The target is an anti-sigma factor antagonist from Micromonospora.

Target sequence: MHTKPGQLLSTSVADLRITLTNIGGHLLRVSVAGEVDFATSDELRAALDAVLADLTGTPVEVDLAEVPFLDSSGVHALLDAYAGAADRDCRLVVANAQPVVRRVLEITGVLALLGLAPAGR

Starting nanobody, numbered sequentially along the chain: QVQLVESGGGLVRPGGSLRLSCAASGSIFIKYAMGWYRQAPGKQRELVARIDRAGSTEYADSVKGRFTISRDNAKNAVYLQMNSLKPEDTAVYYCNAQREVGAIIDYWGQGTQVTVSS

Structure prediction before any mutation:
Amino acid sequence: MHTKPGQLLSTSVADLRITLTNIGGHLLRVSVAGEVDFATSDELRAALDAVLADLTGTPVEVDLAEVPFLDSSGVHALLDAYAGAADRDCRLVVANAQPVVRRVLEITGVLALLGLAPAGR
Amino acid sequence: QVQLVESGGGLVRPGGSLRLSCAASGSIFIKYAMGWYRQAPGKQRELVARIDRAGSTEYADSVKGRFTISRDNAKNAVYLQMNSLKPEDTAVYYCNAQREVGAIIDYWGQGTQVTVSS
């Protein structure tokens, strides 16, 4: 099987893709694509750690719009990333969770911790 | 601050040359493979050239022999020298930094327009 030159995506077998976008110079959006479960949660944590290692004091938004499934291992990866961000003075929030994923985050109580803070905190 | 900043785009006649530049923060530069992608209107974004941390290069077939990617570690910059430009090279050119740590991580620049027209 031939891999064409010019493919946007790597030919390696990575299950998650992470896209970083600098929003207005004051927010880093980390867009996650793929399912987050036992098989991929370590990849998510490693990617978030790698991103956070380059930051100090930068707000981080983990965009879950392209995450169709996230289980308890994904919740743990997000919590570990939240703690790691705090060590670097970076506020980490999640956004755009699909209904199924949002429910998981709500039931576990994690959405209250990781959701966007109301104005006037 | 983590940023990729492209420059060097513009309007050029067929057969002309342009040099694109992309400046990156030092931590991105030493950890990521760097590359150039392009997107013409109505088409998918495609790889143009890539250079990894060791300096190994990869080119799209359509640009081999005409385009050269290089990196300057002292300036944390990557360049795309574009010679013998053709109208079909017209596109927005994006700098990309890519790293695999299990997941694939992509940083994208905002893009710079290259227009090849008489």

All structures and outcomes here are computed predictions, and none has been tested by experiment.

## Design 1: position 107

Changing binder Tyr107 to Leu improves predicted affinity over the starting nanobody. This residue lies in CDR3, the third binding loop, and rests against target Leu20 both before and after the edit. The partner is the same, so the gain may come from fit, with a compact aliphatic side chain suiting this hydrophobic spot better than a phenol ring. This design becomes the current lead.

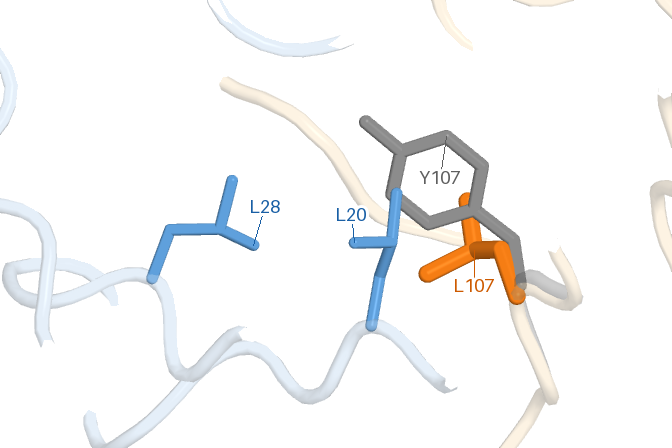
Tyr107 to Leu beside target Leu20 and Leu28, with the old side chain gray, the new one orange and target residues blue. Each close-up shows one of several predicted models, with close polar atoms joined by dashes; a bond that most other predictions lack is treated as absent in the text.

## Design 2: position 106

With Asp106 to Glu introduced in CDR3, predicted affinity holds about steady. The backbone hydrogen bonds to target Ile18 and Leu20 survive, but the pose shifts and the salt bridge to target Arg17 disappears. The backbone pairing may therefore matter more here than the charge pair. The current lead keeps Asp106.

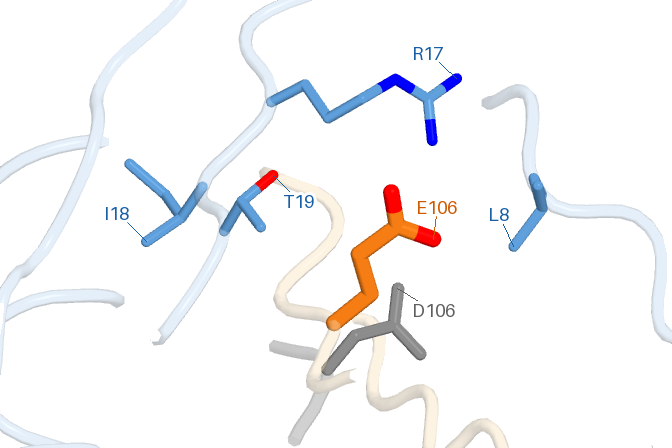
Asp106 to Glu, with target Arg17, Ile18 and Thr19.

## Design 3: position 98

The binder with Gln98 to Asp is expected to bind far less tightly than the current lead. In CDR3, Gln98 only grazes target Arg17, and the variant has no reliable bound pose. So slight a contact does not explain so large a loss. The edit is set aside.

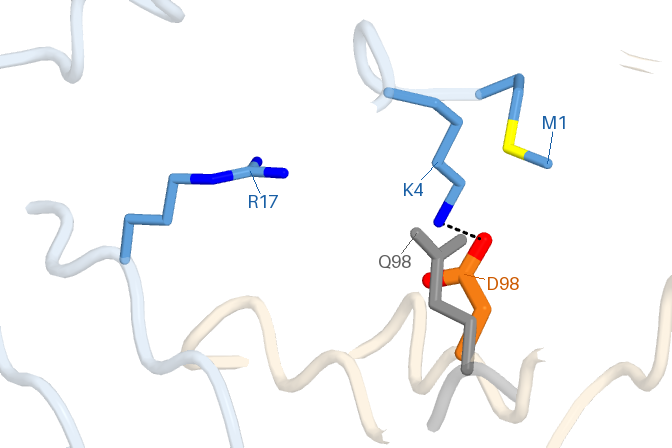
Gln98 to Asp, with target Met1, Lys4 and Arg17.

## Design 4: positions 104 and 106

Against the current lead, Ile104 to Tyr plus Asp106 to Glu sharply lowers predicted affinity. Tyr104, like the isoleucine, lies against target Arg17 and forms a backbone hydrogen bond with target Ile18, while Glu106 again lacks the salt bridge.

The pose shifts. Binder Val2 gains target Leu55, but Val101 leaves the target's helical Ala47 and Ala50, and Ala103 leaves target Leu16. Poorer seating of CDR3 may be the cost, and the pair is not adopted.

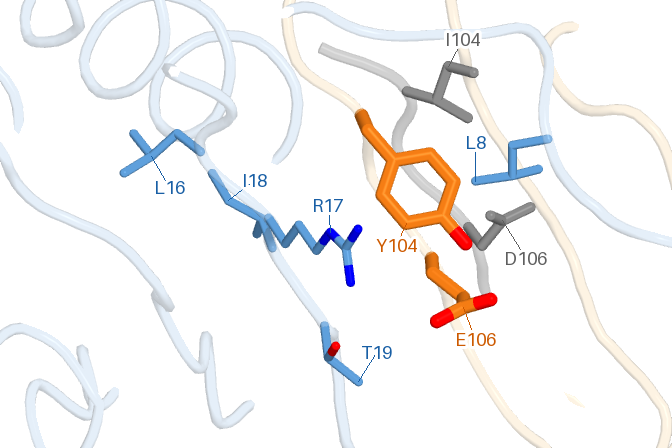
Ile104 to Tyr and Asp106 to Glu, with target Leu16, Arg17, Ile18 and Thr19.

## Design 5: positions 100, 104 and 106

The variant combining Glu100 to Ile, Ile104 to Tyr and Asp106 to Glu is predicted to be a stronger binder than the current lead. Glu100 has no steady partner, whereas Ile100 meets target Leu9, as does Tyr104. In the shifted pose, Tyr104 adds a backbone hydrogen bond to target Leu16, and Glu106 holds the salt bridge to target Arg17 while touching Thr19 nearby. Binder Val101 loses its packing against target Ala47.

Only Ile100 separates this design from design 4, so it accounts for the difference between them. Trading a charge for a hydrophobic side chain plausibly settles the loop where the other two edits fit. All three enter the new lead.

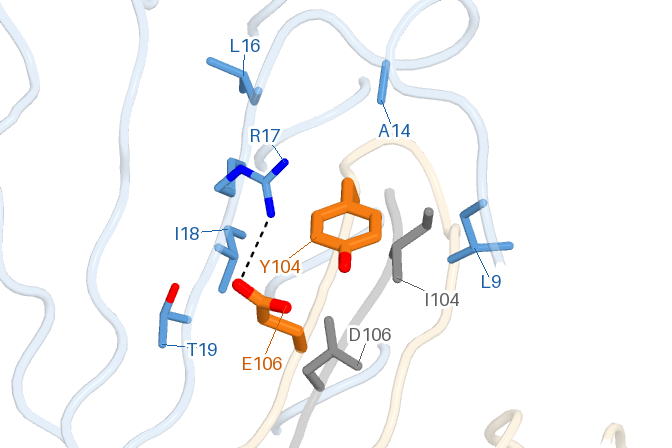
Ile104 to Tyr and Asp106 to Glu, with target Leu9, Leu16, Arg17 and Thr19.

## Design 6: position 102

Gly102 to Arg brings a predicted loss of affinity. The CDR3 glycine just brushes target Ala14 and Glu43, while arginine presses against the target helix at Glu43 and Ala46. Binder Ile100 gains target Val13 and Ala103 gains target Glu43, but Ser27 loses target Asp54. The added contacts may not repay the loss of glycine's small size and backbone freedom. Gly102 stays.

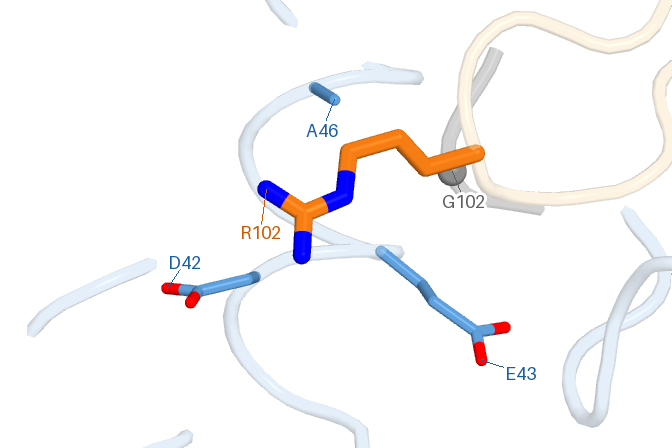
Gly102 to Arg, with target Asp42, Glu43 and Ala46.

## Design 7: positions 27, 31 and 58

Together, Ser27 to Gly, Lys31 to Tyr and Glu58 to Pro greatly weaken predicted affinity, and no dependable pose emerges. In the current lead, two CDR1 residues engage target Asp54: Ser27 touches it and Lys31 forms a salt bridge. Glu58, in CDR2, hardly reaches target Gly6. Losing the positive charge is a plausible cause, but proline could also distort the backbone, and the effects cannot be separated. None of the edits is kept.

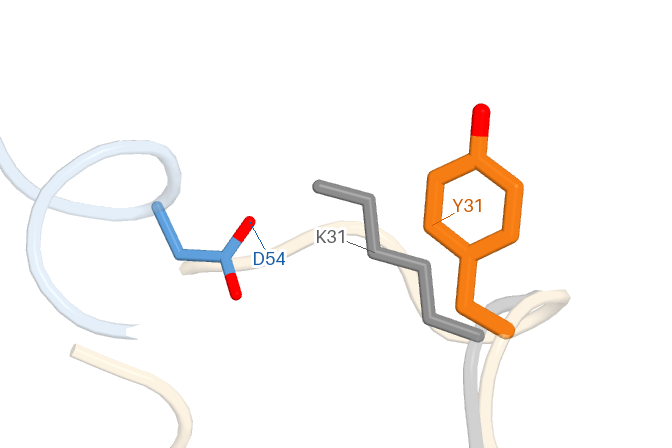
Lys31 to Tyr near target Asp54, with the variant overlaid on the earlier design's pose.

## Design 8: positions 104 and 106

With Tyr104 to Arg and Glu106 to Asp introduced, computed affinity falls steeply. The pose moves, and position 104 loses target Leu9, Leu16 and Arg17, keeping only its backbone bond to Ile18. Asp106 retains its backbone bonds but gives up target Arg17 and Thr19. Binder Ser27 and Val101 also lose contacts. Placing arginine beside the target's Arg17 may cause repulsion, and the shorter acid may reach less well. Both edits are dropped.

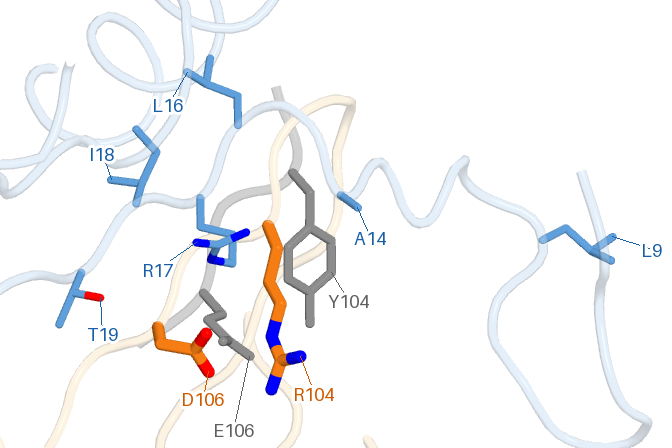
Tyr104 to Arg and Glu106 to Asp, with target Leu9, Arg17, Ile18 and Thr19.

## Design 9: positions 30 and 98

The binder with Ile30 to Arg and Gln98 to Asp is expected to bind more tightly than the current lead. Position 30, in CDR1, has no steady target contact in either form. Asp98 gives up the glutamine's packing against target Leu8 and Leu9, the pose shifts, and binder Ser27 loses target Asp54. These contacts do not explain the gain.

Both edits are carried forward. Recall that Gln98 to Asp fares very badly in design 3: its effect appears to depend on the surrounding sequence, whether Arg30 or the remodelled CDR3.

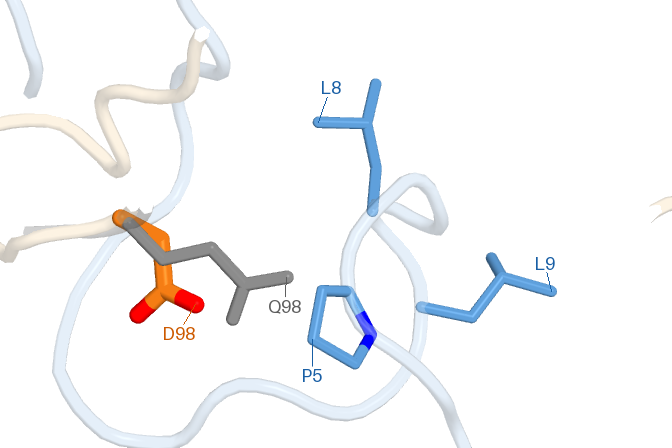
Gln98 to Asp, with target Pro5, Leu8 and Leu9.

## Design 10: positions 98, 104 and 107

Relative to the current lead, Asp98 to Asn, Tyr104 to Lys and Leu107 to Met lower predicted affinity substantially. Position 98 still has no steady partner, and Met107 still meets target Leu20. Lys104, however, loses the backbone bonds to target Leu16 and Ile18 and the packing against Arg17. As the pose shifts, binder Ala103 moves from the target's strand to its helix, and Val101 loses helix contacts.

As in design 8, a positive charge near target Arg17 is suspect, though neither design isolates it. The lead is unchanged.

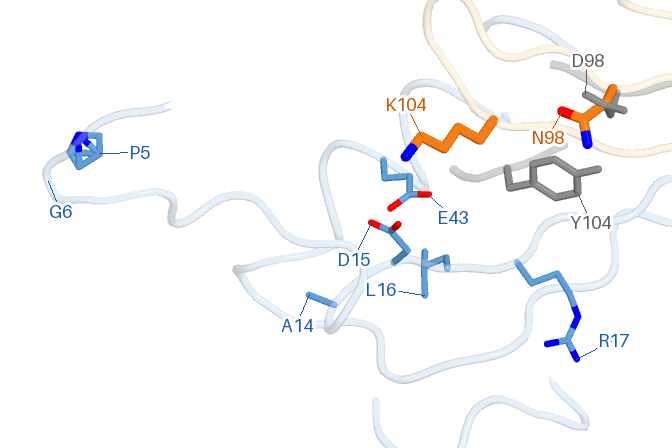
Tyr104 to Lys and Asp98 to Asn, with target Pro5, Asp15, Leu16 and Arg17.

## Design 11: position 102

As a variant of the current lead, Gly102 to Val is predicted to be a much weaker binder. Valine contacts target Glu43 and Ala46, which glycine only skims, and binder Ala103 also gains Glu43. A charged and a hydrophobic replacement have now both added contacts yet fared worse, suggesting that the loop needs a shape that glycine adopts more easily. Gly102 is retained.

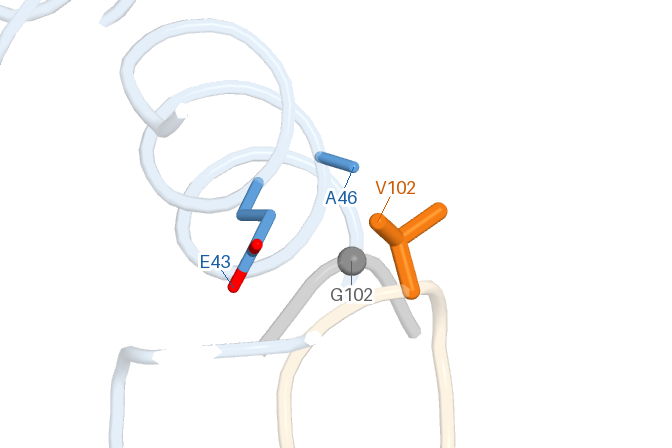
Gly102 to Val, with target Glu43 and Ala46.

## Design 12: positions 28, 101 and 104

For Ile28 to His, Val101 to Met and Tyr104 to Trp, the prediction is a large affinity loss, with no trustworthy pose. In the lead, CDR1's Ile28 scarcely touches target Asp54, but Val101 sits against target Ala46 and Ala50, and Tyr104 pairs with the target strand. Larger side chains might crowd these two close-fitting sites, although no single edit can be blamed. All three are discarded.

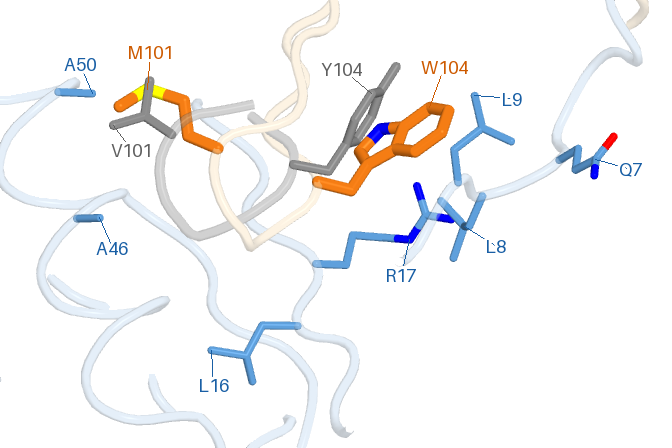
Tyr104 to Trp and Val101 to Met, with target Leu9, Arg17, Ala46 and Ala50.

## Design 13: position 54

Changing binder Ala54 to Gly leaves predicted affinity about as it is. This CDR2 position makes no steady target contact with either residue, so removing its methyl group probably matters little to the interface. The current lead keeps alanine.

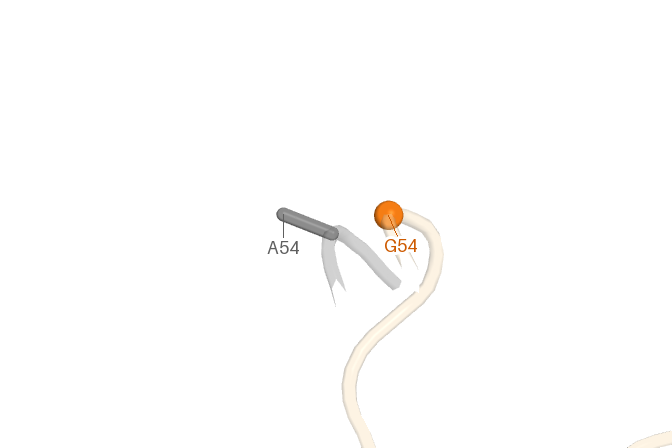
Binder Ala54 to Gly, with no target residue near enough to draw.

## Design 14: position 103

With Ala103 to Tyr introduced, modelled affinity drops sharply. The CDR3 alanine nestles against target Leu16 and Ile18. Tyrosine keeps Leu16, loses Ile18 and reaches target Glu43, Ala46 and Ala47.

The pose shifts, giving the binder's first two residues new contacts with target Asp54 and Leu55. Meanwhile binder Lys31 loses its salt bridge, and Val101 comes off target Ala46 and Ala50. The ring seems to act as a wedge in a space suited to a methyl group, and Ala103 stays.

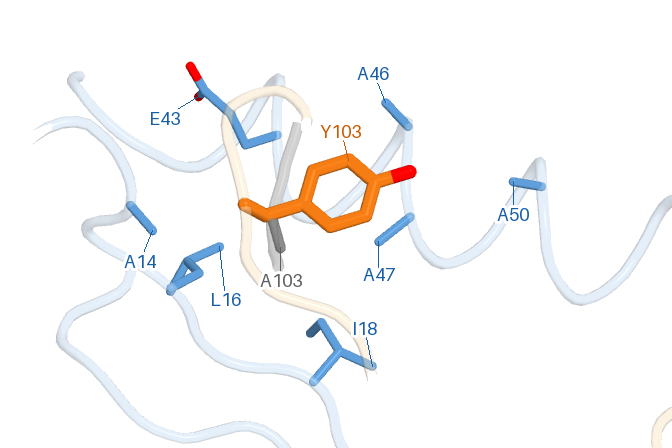
Ala103 to Tyr, with target Leu16, Ile18, Glu43, Ala46 and Ala47.

## Design 15: positions 98, 104 and 105

The binder with Asp98 to Arg, Tyr104 to Phe and Ile105 to Thr is expected to bind far more weakly than the current lead, and it cannot be placed with confidence. Ile105 occupies a hydrophobic patch formed by target Ile18, Leu20, Ala47 and Val51, which a smaller, polar threonine would probably fill poorly. The charge reversal at 98 and the missing hydroxyl at 104 may also contribute. None is adopted.

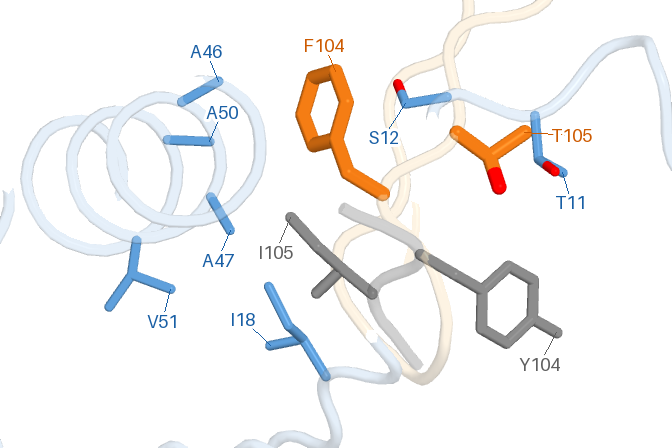
Tyr104 to Phe and Ile105 to Thr, with target Ile18, Ala47, Ala50 and Val51.

## Design 16: positions 102 and 103

Gly102 to Asp with Ala103 to Gly brings a large predicted loss of affinity and leaves the pose uncertain. Aspartate replaces the flexible glycine and could repel target Glu43, while Gly103 lacks the methyl group that meets target Leu16 and Ile18. Either edit or both could be responsible, and the lead stands.

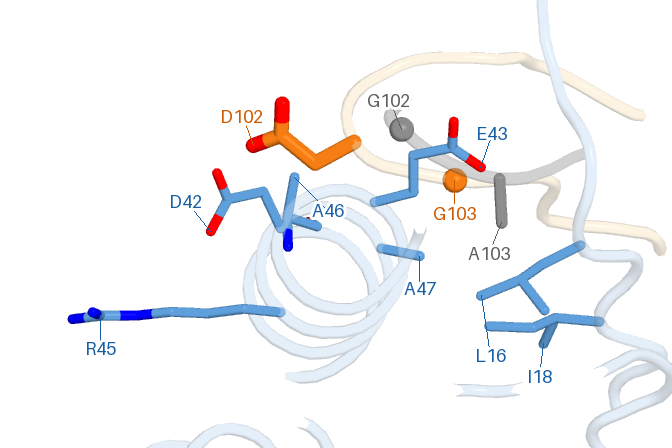
Gly102 to Asp and Ala103 to Gly, overlaid on the earlier design's pose, with target Leu16, Ile18 and Glu43.

## What this target wants

The best design overall is design 9, with a confidently modelled interface and far better predicted binding than the start. It carries Ile30 to Arg, Gln98 to Asp, Glu100 to Ile, Ile104 to Tyr, Asp106 to Glu and Tyr107 to Leu.

Final sequence: QVQLVESGGGLVRPGGSLRLSCAASGSIFRKYAMGWYRQAPGKQRELVARIDRAGSTEYADSVKGRFTISRDNAKNAVYLQMNSLKPEDTAVYYCNADRIVGAYIELWGQGTQVTVSS

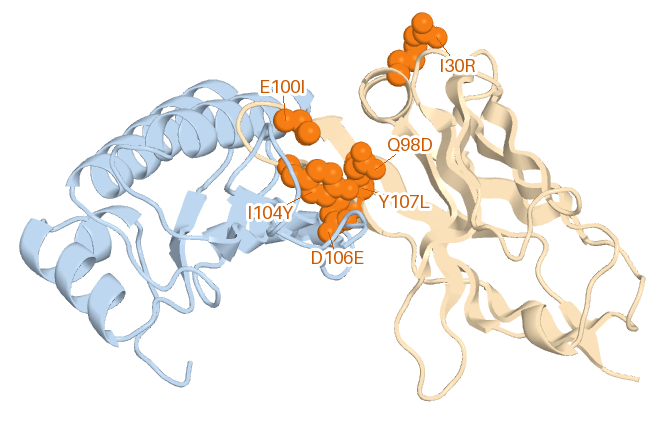
The final complex, with the target pale blue, the binder pale orange and side chains that differ from the start as orange spheres.

The predictions favor a CDR3 that pairs with the target's strand, with the backbones of Tyr104 and Glu106 bonding to target Leu16, Ile18 and Leu20 and their side chains engaging target Arg17. This pair is favored when accompanied by hydrophobic Ile100, even though Ile100 is not among the final complex's main contacts.

Around that pairing, they favor compact nonpolar side chains: Val101 on the target helix, Ala103 against the strand, Ile105 between the two, and Leu107 on target Leu20. Outside CDR3, positive Lys31 pairs with target Asp54, and framework Val2 contacts target Leu20, Asn22 and Leu28.

The predictions argue against replacing binder Gly102 or putting a bulky residue at 103. Less certainly, because these edits come in groups, they also disfavor a positive charge at 104, extra bulk at 101 and 104, a polar residue at 105 and the loss of Lys31.